# Shaping a minibinder against a bacterial globin

A histidine sits on one of this protein's helices, with an arginine beside it and a tyrosine one turn along. The protein is a bacterial globin domain-containing protein, and here it was the target of a 93-residue helical minibinder.

Target sequence: MSPDQVHLIRKSFAELSRLEHVAALVFYRRLFELDPKLRSLFTADIEEQSRKLIDMLGVLISMLERPVGLELELRAMGARHAGYGVKDEHYATVGQALLDMLASALGEDFTPEVRAAWTELYGAVESTMKAGALESDSDVLHDHRADK

Starting binder: SKKKGSGKIGVIFFSDEEYVYLLAFIYKNRRIFFEDDEEAEEMIEYYLRRIAEYYGSPSLYDQILKLFYEYAEDEEFDKEEIREKIRKILEEN

Predicted complex (target, then binder):
């Protein structure tokens, strides 16, 4: 990602986070509209889950300028999520719900450039996690200790 | 009104265990991610306090932060061990 794209993401996230958890309610509404079966996977309070979503995005965004070393952990996370039953189609659904949340929260500030930056960020995370899931399947002959 | 452990059916990308482990990883490797140790520590403490608030458990903050210090000081600390300890702390709170 370019320095300009990182700036756009940080600025738009700051605007999103001033809305606190309200914006993230849009994320979950869209997520369940796109795939109603996902509703059964969320047993916790959606309002609480919305706050956690915003906090997690804040953590990930804090690392955007120095992504070195993060790739291996995202691959391991992807492998663990495949074990939880996450499929390729779920990544697409989450990505669309994320973009819909941003569009709703940012309005006219969700310019084509901001949308492209978030699309690229999510795409990189998705590709890395999927690569980790695939590698875990192909490494069956090795002691694949995700913790090491 | 809090749910511990987030259930076994994966909260995709957002399980408490995965999130806290990510914070532990960032803390251990903070010099890679940040130029200023104080900036990294402030960020980690902020998000740990929010987790403790979600759980309604002030002692959760202290338990996890202590675990982060232990994890950062031991280069041979097993990644599965840290995840298991996180899971147990979250389940107990």
């Amino acid at each position: 990602m370019s320095p300009d794209q990182v700036h756009l993401i940080r600025k738009s996230f700051a605007e999103l986070s001033r809305l606190e958890h309200v914006a993230a309610l849009v994320f979950y509404r869209r997520l369940f509209e796109l795939d109603p079966k996902l509703r059964s996977l969320f047993t916790a309070d959606i309002e609480e889950q919305s706050r956690k979503l915003i906090d997690m995005l804040g953590v990930l965004i804090s690392m955007l300028e120095r992504p070195v070393g993060l790739e291996l952990e995202l691959r391991a996370m992807g492998a663990r999520h495949a074990g939880y039953g996450v499929k390729d189609e779920h990544y697409a659904t989450v990505g669309q719900a994320l973009l819909d949340m941003l569009a709703s929260a940012l309005g006219e500030d969700f310019t084509p450039e901001v949308r492209a930056a978030w699309t690229e960020l999510y795409g990189a995370v998705e590709s890395t996690m999927k690569a980790g899931a695939l590698e875990s399947d192909s490494d069956v002959l090795h002691d694949h200790r995700a913790d090491k | 009104s809090k749910k511990k452990g987030s259930g076994k059916i994966g909260v995709i990308f957002f399980s408490d265990e995965e999130y806290v482990y990510l914070l532990a990883f960032i803390y251990k490797n903070r010099r890679i991610f940040f130029e200023d140790d104080e900036e990294a520590e402030e960020m980690i403490e902020y998000y740990l306090r929010r987790i403790a608030e979600y759980y309604g458990s002030p002692s959760l903050y202290d338990q996890i932060l202590k675990l982060f210090y232990e994890y950062a000081e031991d280069e041979e600390f097993d990644k599965e061990e840290i995840r298991e300890k996180i899971r147990k702390i979250l389940e107990e709170n």

Every structure and binding change below was computed, not measured in the lab. Each step mutated the current lead, meaning the best design up to that point. Mutated residues always belong to the binder, and the residues they contact belong to the target.

## 1. Isoleucine 26 to valine, arginine 83 to glutamate

Ile26 rested against the target's Met63, while Arg83 lay against Arg80, a like charge. With both mutations in place, predicted binding was weaker than for the starting design, which remained the lead.

Val26 still reached Met63, but Glu83 only grazed Arg80 and formed no salt bridge. The binder's Glu18 also lost its hold on the target's His81 and Tyr84. Either mutation could have been responsible.

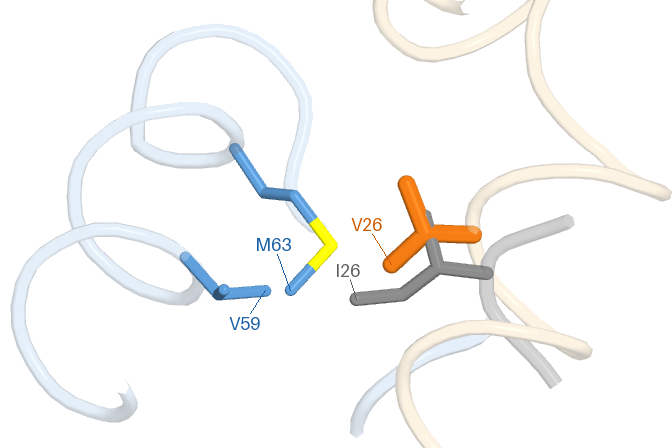
Isoleucine 26 to valine near the target's Val59 and Met63, with the old side chain gray, the new one orange and target residues blue. Throughout, dashed lines are the polar contacts of just the one model drawn; the discussion ignores those that don't recur across predictions.

## 2. Tyrosine 47 to methionine

Consider Tyr47, which lay across the target's Asp55, Gly58 and Val59. Replacing it sharply lowered predicted affinity, and the mutation was dropped.

No reliable pose emerged. Glycine leaves a flat patch on a helix, which a broad ring probably covers better than a flexible methionine.

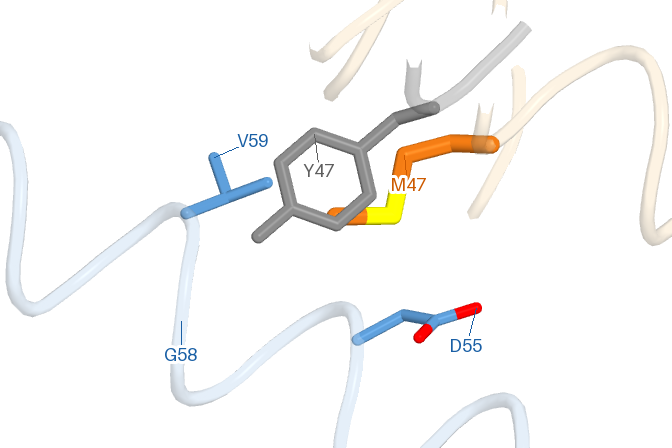
Tyrosine 47 to methionine, with the target's Asp55, Gly58 and Val59.

## 3. Lysine 2 to glutamate

Lys2, in the binder's opening loop, had no lasting contact with the target. Once glutamate was in the sequence, predicted affinity was essentially unchanged, and the lead stood.

Glu2 found no partner either, which likely explains why reversing the charge mattered so little.

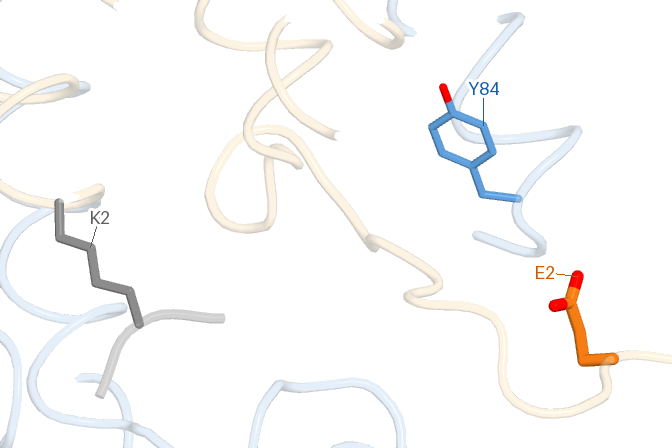
Lysine 2 to glutamate, with the target's Tyr84.

## 4. Glutamate 18 to asparagine, lysine 79 to arginine

Glu18 nestled against the target's Arg80, His81 and Tyr84, making a salt bridge to the arginine and a hydrogen bond to the tyrosine. Lys79 paired with Glu73. The variant's predicted affinity decreased steeply, so it was set aside.

Its placement was uncertain. Neutral asparagine cannot make the salt bridge, a plausible cause, though the bulkier Arg79 may have contributed.

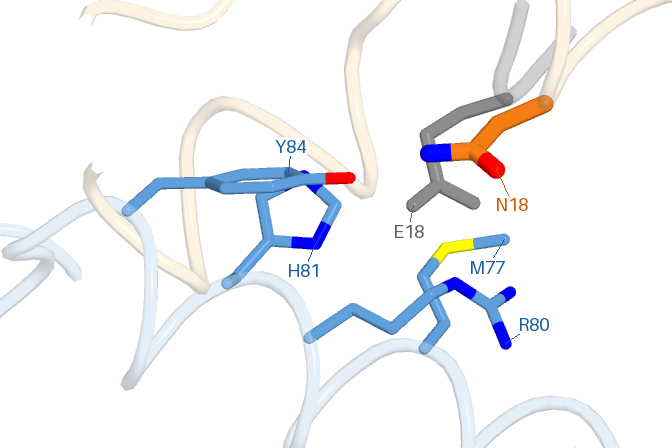
Glutamate 18 to asparagine, with the target's Arg80, His81 and Tyr84.

## 5. Isoleucine 9 to leucine, phenylalanine 13 to tyrosine

Ile9 touched the target's Leu41. Phe13 leaned on Val94, and its backbone hydrogen-bonded to His81. The prediction classed this pair as strongly affinity-reducing, and neither mutation was kept.

There was no trustworthy pose to inspect. A hydroxyl may be costly in Phe13's oily surroundings, but Leu9's different branching could also have hurt.

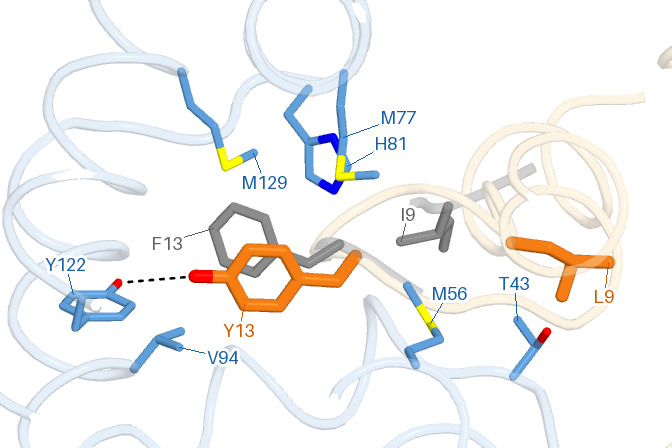
Isoleucine 9 to leucine and phenylalanine 13 to tyrosine, with target residues including Thr43, His81 and Val94.

## 6. Valine 11 to isoleucine, glutamate 35 to aspartate

Val11 brushed the target's Leu41, and Glu35 lay along Arg66 in a salt bridge. With these mutations in place, modelled binding was about the same, and the lead did not change.

Ile11 only skimmed His81, while Asp35 preserved the salt bridge. Both swaps conserved the original chemistry, which may be why little happened.

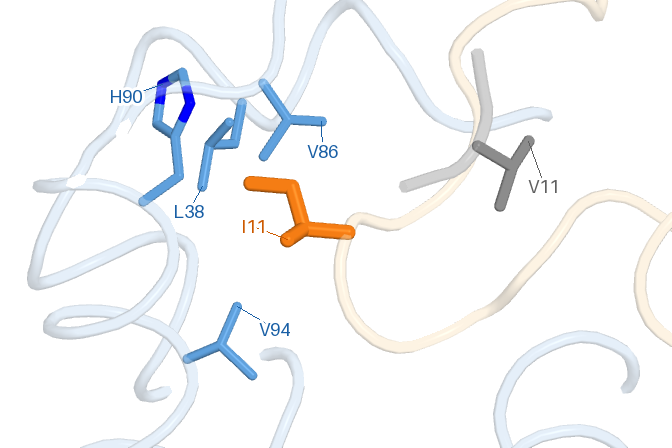
Valine 11 to isoleucine, with the target's Leu38, Val86, His90 and Val94.

## 7. Methionine 43 to phenylalanine

Met43 hardly reached the target's Val59 and Ser62. Phenylalanine here raised predicted affinity, and this variant became the current lead.

The ring settled against Val59, Ser62 and Met63. The pose shifted, and the backbone of the binder's Ile32 gained a hydrogen bond to the target's Arg66. A larger, stiffer side chain seems to have filled space that methionine left open.

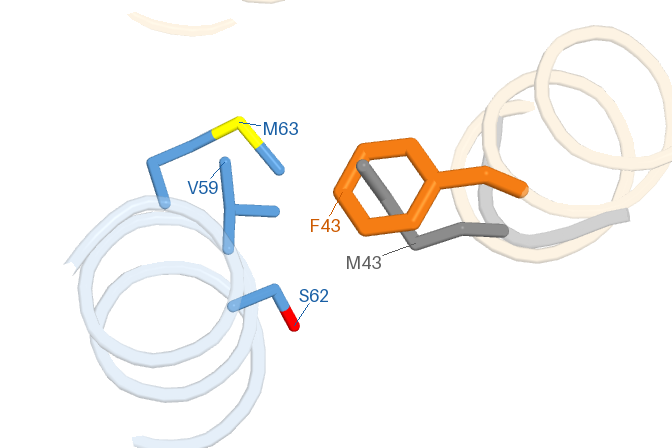
Methionine 43 to phenylalanine, with the target's Val59, Ser62 and Met63.

## 8. Phenylalanine 25 to leucine, isoleucine 26 to lysine

Phe25 lay against the target's Leu70 and Glu73, and Ile26 against Met63. Once both mutations were in, expected affinity was far lower, and they were discarded.

The variant had no dependable pose. It had lost a ring and gained a charge on the same hydrophobic face, and this step alone could not separate the two effects.

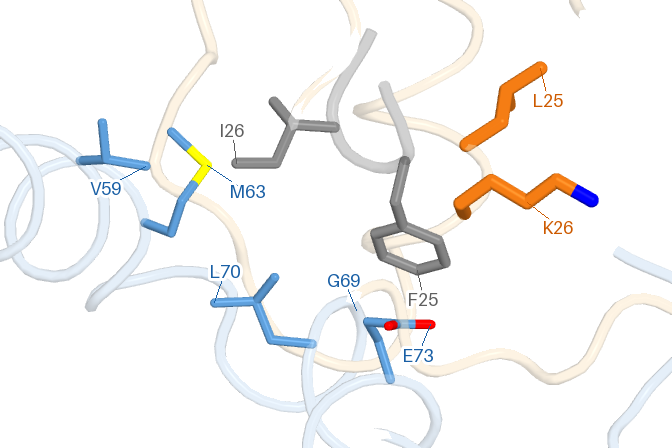
Phenylalanine 25 to leucine and isoleucine 26 to lysine, with the target's Met63, Leu70 and Glu73.

## 9. Isoleucine 26 to lysine

Here only Ile26, the partner of the target's Met63, was changed. The variant's predicted affinity fell heavily, and the lead was retained.

Again no pose was convincing. Lysine alone was enough to do the damage, probably because burying a charge against methionine strips away its water without offering a counter-charge.

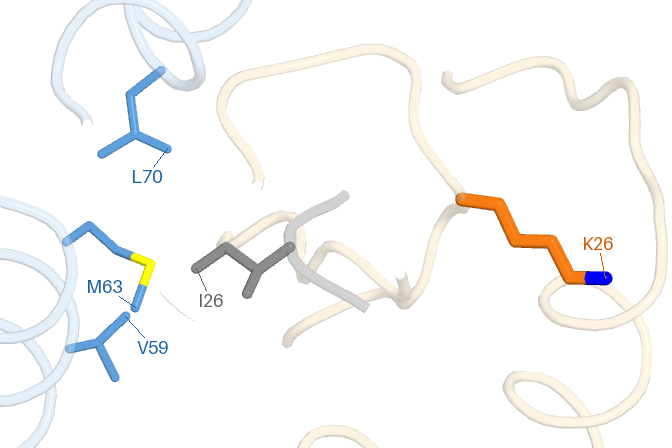
Isoleucine 26 to lysine, with the target's Val59, Met63 and Leu70.

## 10. Phenylalanine 33 to tyrosine

Phe33 contacted the target's Met63, Arg66, Gly69 and Leu70, with a backbone hydrogen bond to Arg66. The mutation was predicted to be affinity-enhancing and joined the lead.

Tyr33 kept the Met63 and Arg66 interactions but left the other two. As the pose moved, the binder's Tyr21 and Lys79 regained polar contacts with the target's Glu73, and its Leu22 met Val59. The benefit may have come from this reseating.

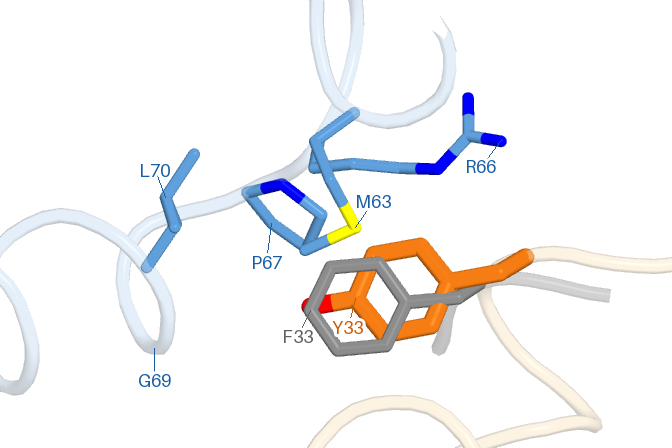
Phenylalanine 33 to tyrosine, with the target's Met63, Arg66, Gly69 and Leu70.

## 11. Glutamate 18 to aspartate, arginine 83 to phenylalanine

Glu18 touched the target's His81 and bridged to Arg80, which Arg83 also pressed against. With both replaced, computed binding was about as strong as the lead's, so neither mutation went forward.

Asp18 held the salt bridge, hydrogen-bonded to His81 and touched Met77, while Phe83 rested on Arg80. Together with step 4, this suggested that charge matters more than length at position 18.

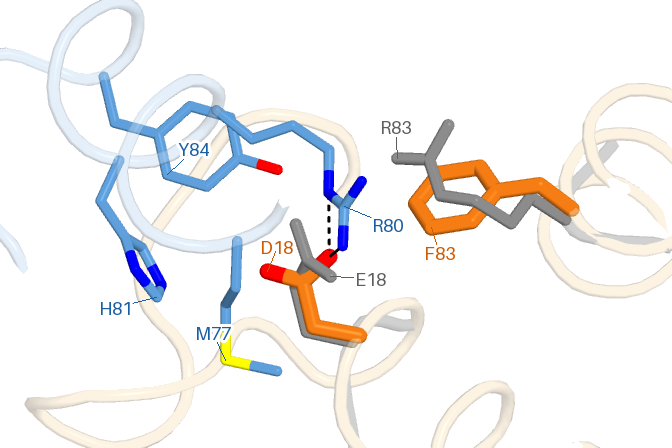
Glutamate 18 to aspartate and arginine 83 to phenylalanine, with the target's Met77, Arg80 and His81.

## 12. Phenylalanine 25 to leucine, arginine 83 to phenylalanine

Phe25 now covered the target's Gly69 and Glu73, and Arg83 still adjoined Arg80. Relative to the lead, the pair greatly lowered predicted affinity and was rejected.

Leu25 reached only Glu73, while Phe83 stayed on Arg80. The binder's Tyr21 and Tyr33 lost their hydrogen bonds to the target. Since Phe83 had been tolerated in step 11, Leu25 was the likelier cause, although it was never tested alone.

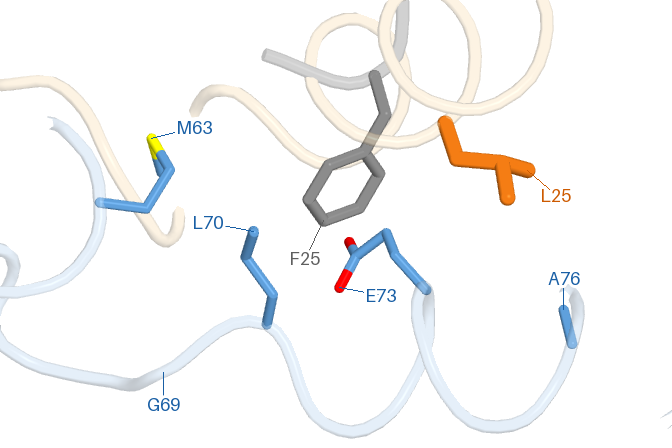
Phenylalanine 25 to leucine, with the target's Gly69, Leu70 and Glu73.

## 13. Leucine 23 to tryptophan, tyrosine 33 to leucine

Leu23 sat on the target's Val59, and Tyr33 on Met63 and Arg66. Once these mutations were present, modelled affinity was much lower, leaving the lead as it was.

No clear pose was found. Tryptophan may have crowded Val59, or leucine may have been a poor substitute for a ring, or both.

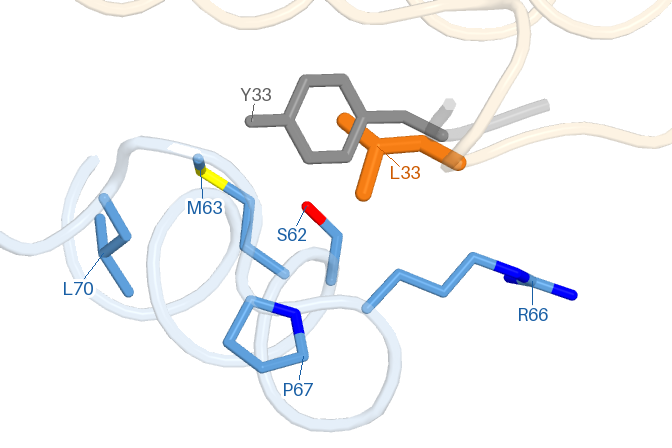
Tyrosine 33 to leucine, with the target's Ser62, Met63 and Arg66.

## 14. Tyrosine 19 to isoleucine, leucine 65 to phenylalanine

Tyr19 touched the target's Met56 and Val59, whereas Leu65 had no consistent target contact. The variant's predicted affinity increased, making it the new lead.

Ile19 lay against Lys52 and Met56, and Phe65 stayed off the interface. The pose shifted, bringing the binder's Ile12 onto the target's His81 with a backbone hydrogen bond, though Tyr33 lost its own to Arg66. A smaller residue at 19 may have allowed closer seating, but Phe65 could have acted through the binder's fold.

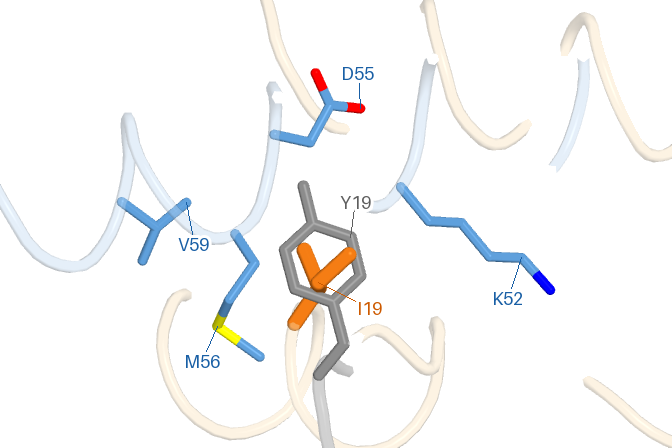
Tyrosine 19 to isoleucine, with the target's Lys52, Met56 and Val59.

## 15. Isoleucine 12 to alanine

Ile12 contacted the target's His81 and Tyr84, besides making that backbone bond. The mutation came out as affinity-neutral in the prediction and was not adopted.

Ala12 stopped packing against His81 but kept the hydrogen bond and the Tyr84 contact. The backbone apparently mattered more here than side-chain bulk.

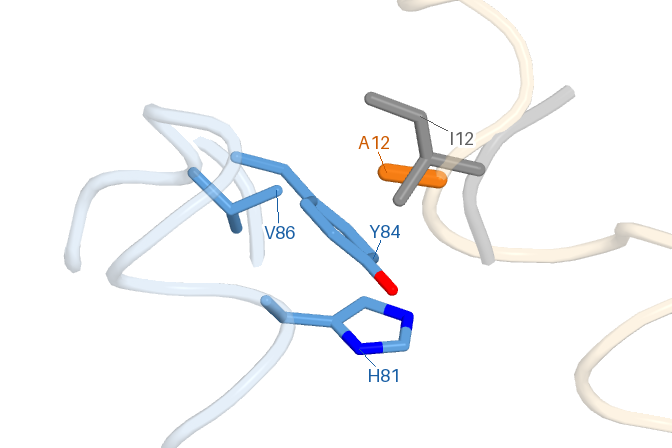
Isoleucine 12 to alanine, with the target's His81, Tyr84 and Val86.

## 16. Tyrosine 21 to leucine, tyrosine 54 to serine

Tyr21 touched and hydrogen-bonded to the target's Glu73. Tyr54 did the same with Glu48 and also lay against Arg51. With both mutations in place, predicted binding was stronger, and the variant took over as lead.

Leu21 merely brushed Arg80, and Ser54 hydrogen-bonded to Arg51. Contacts were mostly lost, so they do not readily explain the gain, and neither mutation can be credited alone.

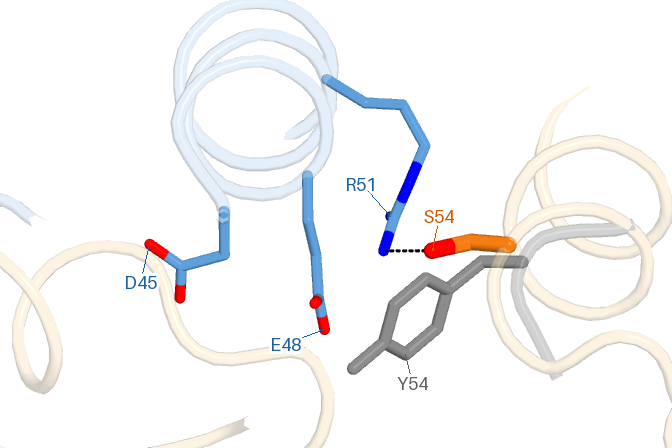
Tyrosine 54 to serine, with the target's Asp45, Glu48 and Arg51.

## 17. Serine 6 to glutamate

Ser6, in the opening loop, had no stable partner on the target. Glutamate neither raised nor lowered predicted affinity appreciably, and the lead stayed.

Glu6 only glanced off the target's Leu41, presumably too lightly to matter.

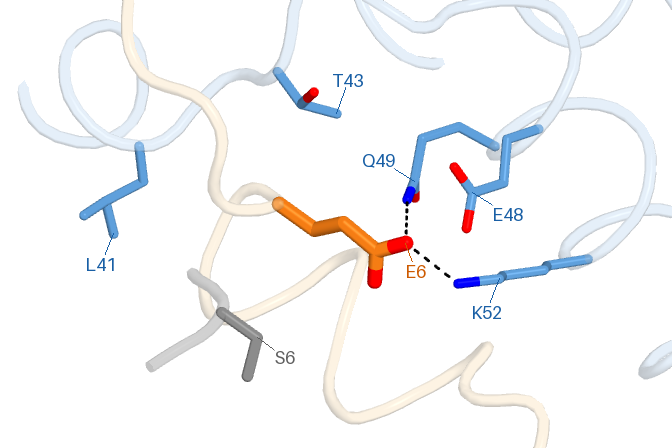
Serine 6 to glutamate, with the target's Leu41, Glu48 and Lys52.

## What this target wants

The best design came from step 16 and carried Ile19, Leu21, Tyr33, Phe43, Ser54 and Phe65. Its modelled interface was confident, and its predicted binding was far better than the starting design's.

Final binder: SKKKGSGKIGVIFFSDEEIVLLLAFIYKNRRIYFEDDEEAEEFIEYYLRRIAESYGSPSLYDQIFKLFYEYAEDEEFDKEEIREKIRKILEEN

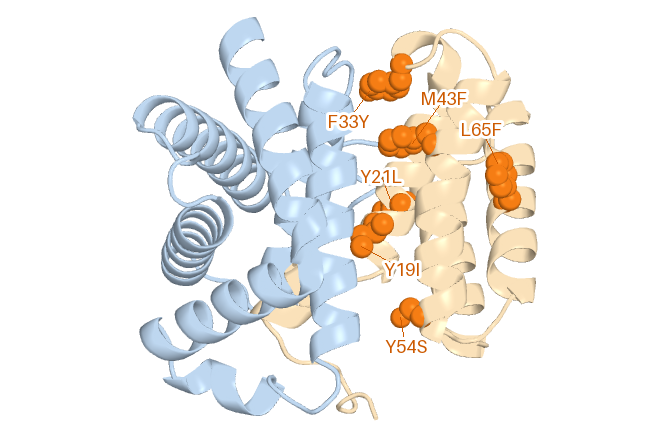
The final complex, with the target pale blue, the binder pale orange and the side chains that differ from the start as orange spheres.

The predictions favored a hydrophobic center. The binder's Phe13 reached the target's His81, Val86, Tyr91 and Val94, and its Phe14 met Phe27, Leu53 and Met56. Aliphatic residues at binder positions 19, 22, 23 and 26 covered the target's Met56, Val59, Leu60 and Met63. Rings were favored around them: binder Tyr47 over target Gly58, Phe43 by Ser62, Tyr33 by Met63 and Arg66, and probably Phe25 over Gly69.

Around that center, the models favored an acid at binder position 18 facing the target's Arg80. They also retained salt bridges from the binder's Arg50 to Asp55 and its Lys79 to Glu73. Binder positions 2, 6 and 12 tolerated the changes tried.

The clearest things to avoid, according to the predictions, were lysine at binder position 26 and methionine in place of Tyr47. Paired mutations also cautioned against removing the charge at 18, adding a hydroxyl at 13, enlarging 23, or trading the rings at 25 and 33 for leucine.